A tryptophan on a β-strand stood out in the site that a nanobody was designed to cover on a DUF7793 domain-containing protein from Bacteroidota. The site also took in a strand phenylalanine, a polar loop and a helix bearing both aliphatic and charged side chains. All structures and binding outcomes described here were predicted by computation, and none was measured.

Target sequence: MKKQSFKYITIWTNDEHPDVLFSAYASKLEITLDIAHELIRSRLEFCDGKPMYVLIDFTNVKSVTKEARDYMNSPDGGLKGVLGGAFLSANVVATLFINLFLKVSPPVVPAKFFTNRVDALVWLQKIRIEKLEFA

Starting nanobody: QVQLQESGGGLVQSGGSLRLSCAASRNISDFLEMGWYRQAPGNQRELVASILGRDFTNYVDSVKGRFTISRDIAENTVYLQMNSLNPEDTAVYYCKGVTLEGYEPIPYWGKGTQVTVSS

Residues were numbered sequentially along each chain, without an antibody numbering scheme. In the starting model, the binder's CDR1 and CDR2 lay along the target helix from Leu121 to Ile129. CDR3 reached target Trp12, Phe22, Arg117 and the loop carrying Asn14, Glu16 and His17. Each variant was built on the current lead, initially the starting nanobody.

## Variant 1

L32W, N58W and G102Q enlarged one residue in each CDR. Binder Leu32 had rested against target His17, Leu121 and Val122, while Asn58 and Gly102 only grazed target Ile129 and Arg117, respectively. The variant was a far poorer predicted binder and was discarded. It could not be placed reliably on the target, possibly because the added bulk did not fit.

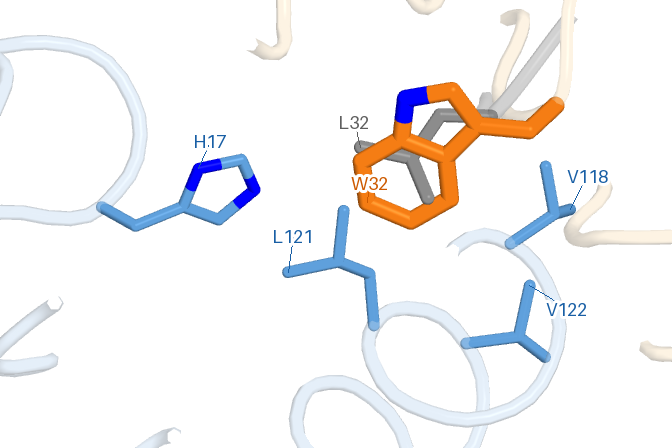
L32W with target His17, Val118, Leu121 and Val122; close-ups show the old side chain in gray, the new one in orange and target residues in blue. In every panel, a dashed line is a polar contact in that particular model; a bond that most other predictions lack is treated as absent in the text.

## Variant 2

L32V shortened the same leucine, alongside Y103Q and P105V in CDR3. Binder Tyr103 had touched target Trp12, Leu55, Leu88 and Arg117 and hydrogen-bonded to Asp57; Pro105 had met target Asn14, Glu16, His17 and Phe22. This combination was a better predicted binder and became the current lead.

Val32 now sat on target Val118, Leu121 and Val122, and Val105 on target Asn14 and Glu16. Gln103 kept the contact with target Trp12 and hydrogen-bonded to Lys3. The loops may have settled more easily, although the contacts alone did not explain the gain.

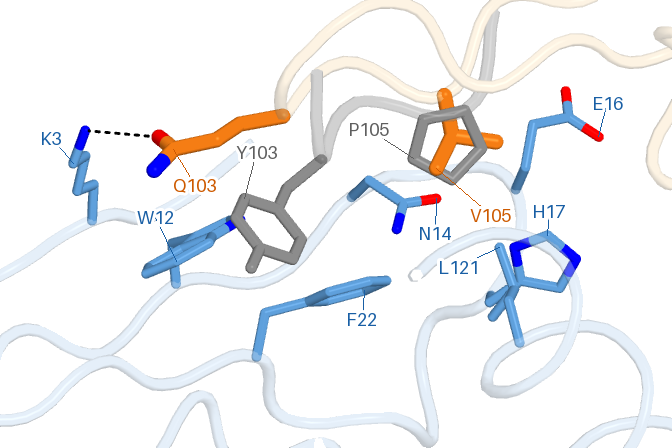
Y103Q and P105V with target Lys3, Trp12, Asn14, Glu16, His17 and Phe22.

## Variant 3

T57L altered a CDR2 residue with no lasting target contact, and L100Y replaced a CDR3 leucine lying on target Arg117 and Val118. A better predicted binder resulted, and both edits were carried forward. Tyr100 additionally reached target Leu121, as did binder Val105, which left Asn14 and Glu16. Leu57 still had no steady partner. An aromatic ring plausibly covered the helix more fully, though its effect was not isolated.

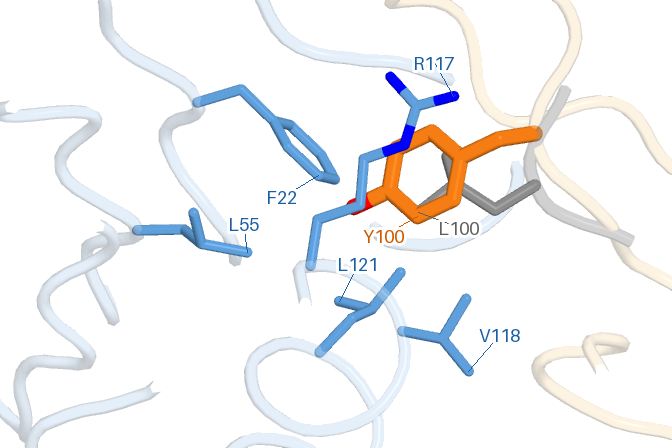
L100Y with target Phe22, Leu55, Arg117, Val118 and Leu121.

## Variant 4

E33D shortened a CDR1 glutamate close to the like-charged target Glu16, and N58R lengthened the CDR2 asparagine that brushed target Ile129. The pair gave a much poorer predicted binder, so variant 3 remained the current lead. Asp33 had no steady contact, Arg58 lay on target Ile129, and binder Val105 regained target Asn14 and Glu16. These seemingly benign changes did not account for the loss.

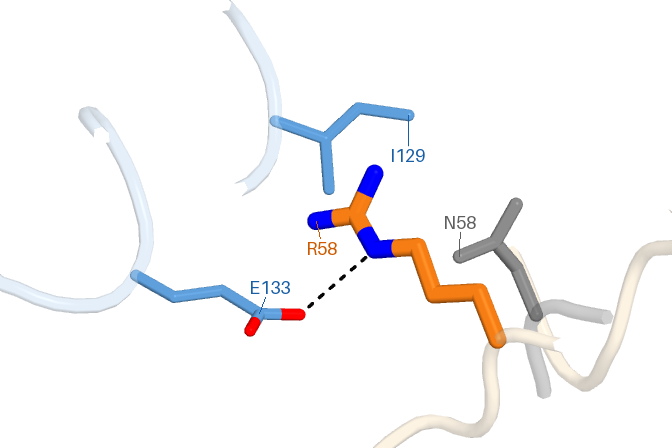
N58R with target Ile129 and Glu133.

## Variant 5

V32F, V98T and Y100S were made together. Binder Val32 had touched target Val118 and Leu121, Val98 target Glu16, and Tyr100 target Arg117, Val118 and Leu121. The result, a poorer predicted binder, was not kept.

Phe32 added target His17 and Val122, and binder Glu33 hydrogen-bonded to His17, but Thr98 and Ser100 scarcely reached the target. Binder Gly102 also lost its backbone hydrogen bond to target Arg117. The extra CDR1 contacts perhaps could not compensate for a loosened CDR3.

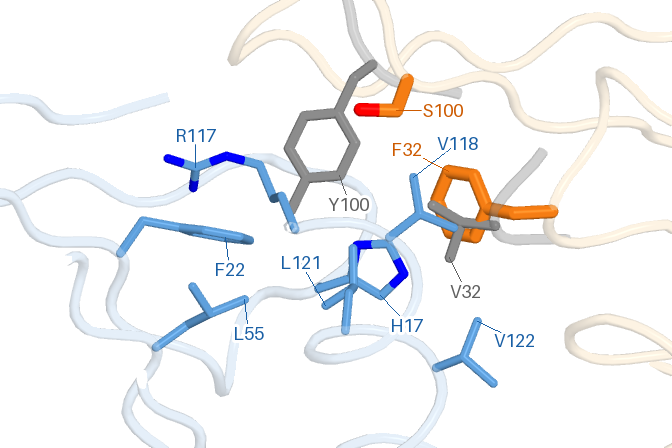
V32F and Y100S with target His17, Arg117, Val118, Leu121 and Val122.

## Variant 6

L52N changed the CDR2 leucine seated on target Val122, Gln125 and Lys126. It came with V98R and E104Y, at residues touching target Glu16 and Met1, respectively. This was a far poorer predicted binder than the current lead. No dependable complex emerged; a polar amide may have been ill suited to the surface around target Val122, but either CDR3 edit could also have contributed.

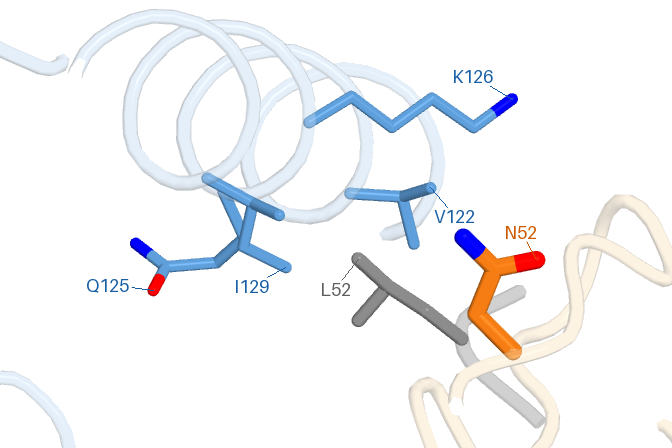
L52N, laid onto the earlier design's pose, with target Val122, Gln125, Lys126 and Ile129.

## Variant 7

F31I, G53R and N58R affected binder residues that only skimmed the target helix, at Val118, Val122 and Ile129, respectively. Together they produced a much poorer predicted binder, and the current lead stood. The binding mode was uncertain. One possibility was that an arginine could not fit where glycine had approached the helix.

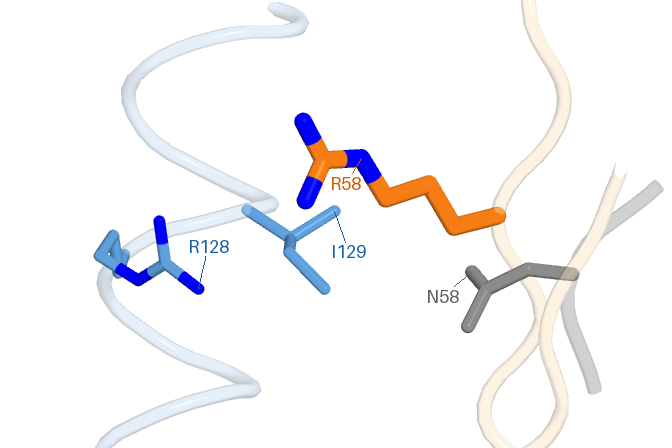
N58R with target Arg128 and Ile129.

## Variant 8

Y100F removed the hydroxyl from the ring on target Arg117, Val118 and Leu121, and Q103Y restored tyrosine where glutamine had touched target Trp12. The variant was a comparable predicted binder and did not displace the current lead. Phe100 added target Phe22 and Tyr103 added target Arg117. Either these contacts mattered little or the edits offset each other.

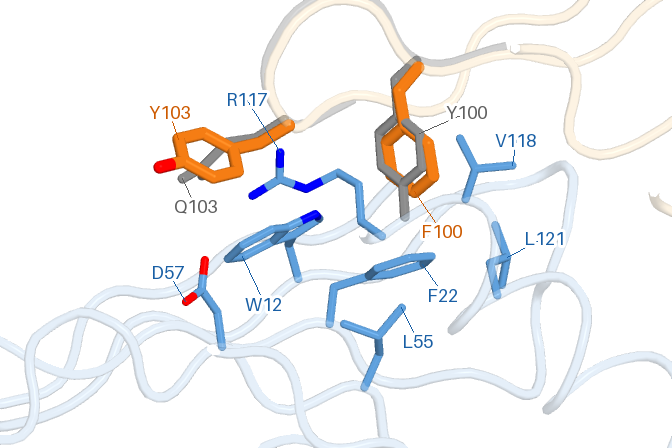
Y100F and Q103Y with target Trp12, Phe22, Asp57, Arg117, Val118 and Leu121.

## Variant 9

N58R, V98T and Y100F brought together three edits already tried in other combinations. Binder Asn58 had grazed target Ile129, Val98 had leaned on target Glu16, and Tyr100 had covered target Arg117, Val118 and Leu121. They yielded a better predicted binder, which became the current lead.

Arg58 lay against target Ile129, Phe100 extended to target Phe22, and Thr98 hardly touched target Glu16. Binder Val105 exchanged target Leu121 for Asn14 and His17, and binder Glu33 was no longer near Glu16. Fuller nonpolar packing and less charge repulsion may both have helped, but no single edit could be credited.

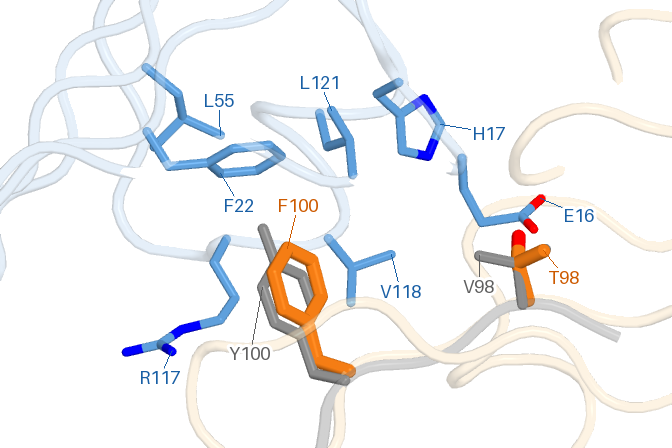
Y100F and V98T with target Glu16, Phe22, Arg117, Val118 and Leu121.

## Variant 10

D30W and R58K changed binder residues that brushed target Val118 and rested on Ile129, respectively. V105Y replaced a valine that sat against target Asn14, His17 and Phe22, with a backbone hydrogen bond to Asn14. A far poorer predicted binder resulted and was set aside. Its placement was unresolved, conceivably because the large aromatics crowded the interface.

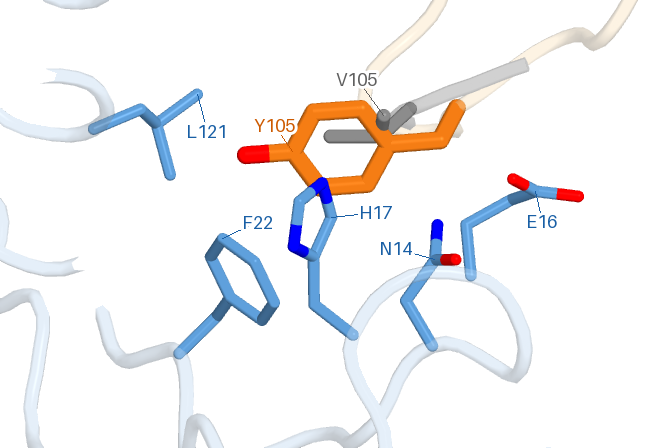
V105Y with target Asn14, Glu16, His17, Phe22 and Leu121.

## Variant 11

L52P and R58T both fell in CDR2, where Leu52 had covered target Val122, Gln125 and Lys126 and Arg58 had met target Ile129. Relative to the current lead, this was a much poorer predicted binder. No reliable pose was found. Proline may have distorted the backbone, and both edits reduced the reach toward the helix.

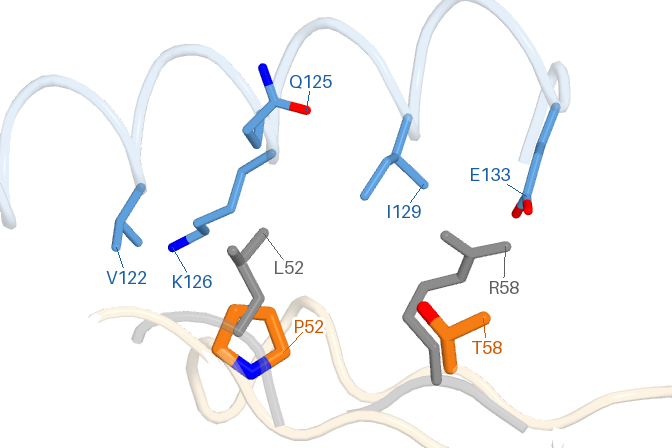
L52P and R58T, laid onto the earlier design's pose, with target Val122, Gln125, Lys126 and Ile129.

## Variant 12

L52V and R58G altered the same two helix contacts, while G53E replaced the glycine just touching target Val122. The variant was rejected as a far poorer predicted binder. It had no well-defined orientation on the target. Lost packing and a carboxylate beside a nonpolar surface were both plausible causes.

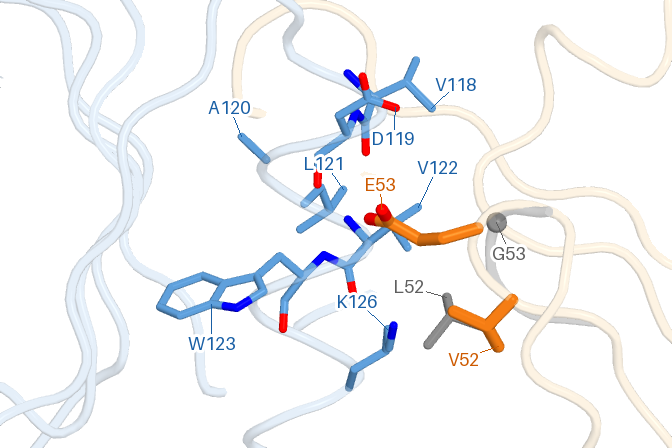
L52V and G53E, laid onto the earlier design's pose, with target Val118, Asp119, Val122 and Lys126.

## Variant 13

G53A added a methyl group where glycine had skimmed target Val122, and Q103L made the residue on target Trp12 nonpolar. The two edits made a poorer predicted binder and were dropped. Ala53 pressed on target Val122, Leu103 stayed on Trp12, and binder Asp55 gained a salt bridge to target Lys126. Binder Val105 lost its packing against target Asn14, but the contacts offered no clear explanation overall.

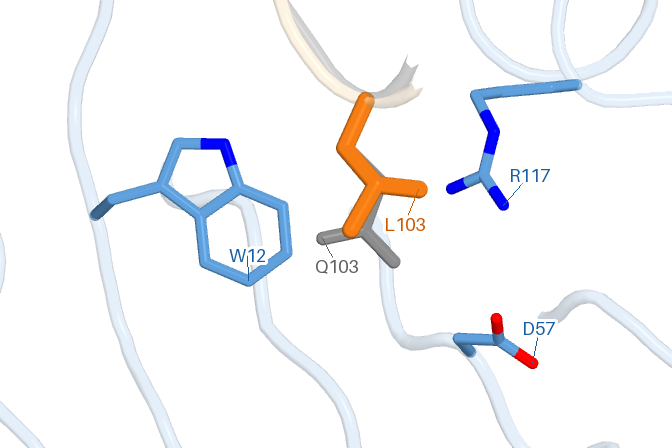
Q103L with target Trp12, Asp57 and Arg117.

## Variant 14

L52K and R58I changed the CDR2 contacts with target Val122, Gln125, Lys126 and Ile129, and F100W enlarged the ring on target Phe22, Arg117, Val118 and Leu121. This was a poorer predicted binder, leaving the current lead unchanged.

Lys52 kept target Val122 and hydrogen-bonded to Gln125 but lost Lys126. Ile58 scarcely reached target Ile129, Trp100 lost target Val118, and binder Val105 again stopped packing against Asn14. The new hydrogen bond apparently did not repay the lost packing.

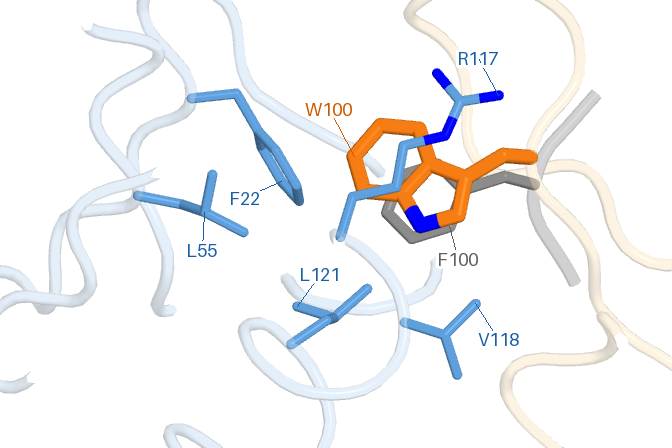
F100W with target Phe22, Leu55, Arg117, Val118 and Leu121.

## Variant 15

R58Y, F100L and V105S replaced the arginine on target Ile129, the ring between target Phe22 and the helix, and the valine on target Asn14, His17 and Phe22. The outcome was a much poorer predicted binder, and none was retained. The complex could not be modelled with confidence; the smaller CDR3 side chains may have left the patch around target Phe22 poorly covered.

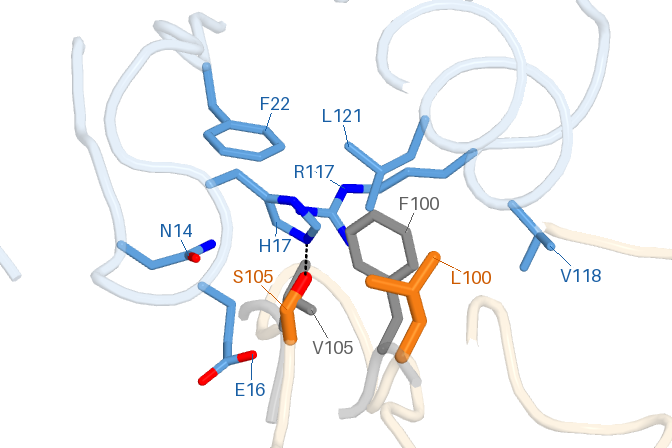
V105S and F100L with target Asn14, His17, Phe22, Arg117, Val118 and Leu121.

## Variant 16

F31K introduced a charge where phenylalanine had lightly touched target Val118, and R58Y again replaced the arginine on target Ile129. The pair proved a far poorer predicted binder than the current lead. No trustworthy pose was obtained. Binder Phe31 may have supported the shape of CDR1, or tyrosine may have fitted badly at position 58.

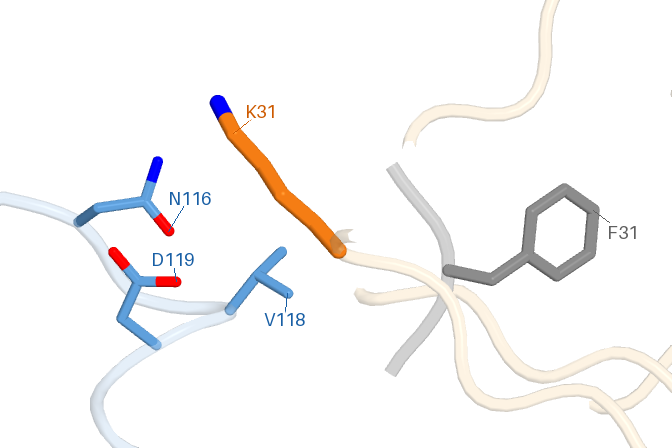
F31K, laid onto the earlier design's pose, with target Asn116, Val118 and Asp119.

## Variant 17

R58I, Q103D and V105A shortened the binder side chains on target Ile129, on Trp12, and on Asn14, His17 and Phe22, respectively. These edits gave a much poorer predicted binder and were not carried forward. The nanobody had no settled position, perhaps because packing was thinned at several places at once.

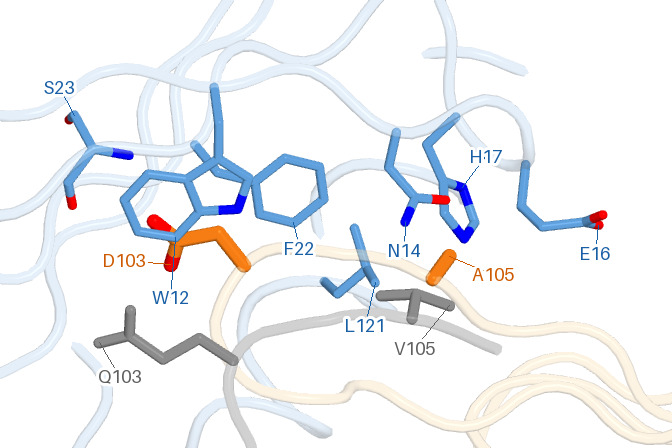
V105A and Q103D, laid onto the earlier design's pose, with target Trp12, Asn14, His17 and Phe22.

## Variant 18

F56Q replaced the CDR2 phenylalanine on target Lys126 and Ile129, while F100E and V105H changed the two CDR3 residues that shared target Phe22. The variant was a far poorer predicted binder, and the current lead was kept. No credible complex formed in the model, probably because polar groups had replaced much of the nonpolar contact surface.

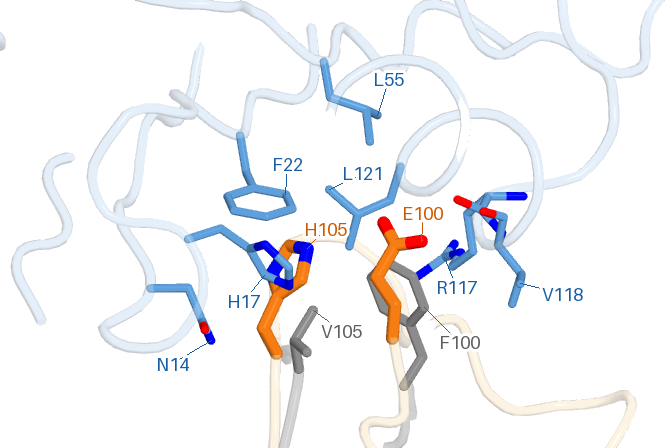
V105H and F100E, laid onto the earlier design's pose, with target Asn14, His17, Phe22, Arg117 and Leu121.

## The resulting design

Variant 9 was the best design overall and a far better predicted binder than the starting nanobody, with a confidently modelled interface. It carried L32V, T57L, N58R, V98T, L100F, Y103Q and P105V.

Final sequence: QVQLQESGGGLVQSGGSLRLSCAASRNISDFVEMGWYRQAPGNQRELVASILGRDFLRYVDSVKGRFTISRDIAENTVYLQMNSLNPEDTAVYYCKGTTFEGQEVIPYWGKGTQVTVSS

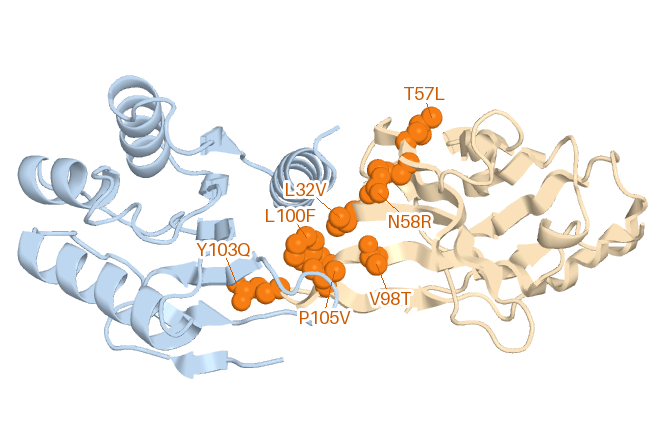
The final complex, with the target in pale blue, the binder in pale orange and side chains that differ from the start as orange spheres.

The predictions favored a binder that covered the target helix and neighboring Phe22 with well-fitted nonpolar side chains. In CDR3 this meant phenylalanine or tyrosine at position 100, over target Arg117, Val118 and Leu121, and a compact valine at 105, against target Asn14, His17 and Phe22. Glutamine at 103 sufficed for target Trp12. Along the helix, the favored set was Val32 on target Leu121, Leu52 on target Val122, Gln125 and Lys126, and Phe56 and the long Arg58 on target Ile129, although Arg58 also appeared in much poorer variants. Polar anchoring came from a salt bridge between binder Lys96 and target Glu16, and from backbone hydrogen bonds of binder Gly102 and Val105 to target Arg117 and Asn14.

The predictions disfavored variants that replaced binder Phe31, Leu52 or Gly53, put a large aromatic at 32, put serine or glutamate at 100, or exchanged Val105 for a smaller or bulkier residue. Because edits always came in groups, these preferences were inferred from combinations, and added contacts alone did not reliably make a better predicted binder.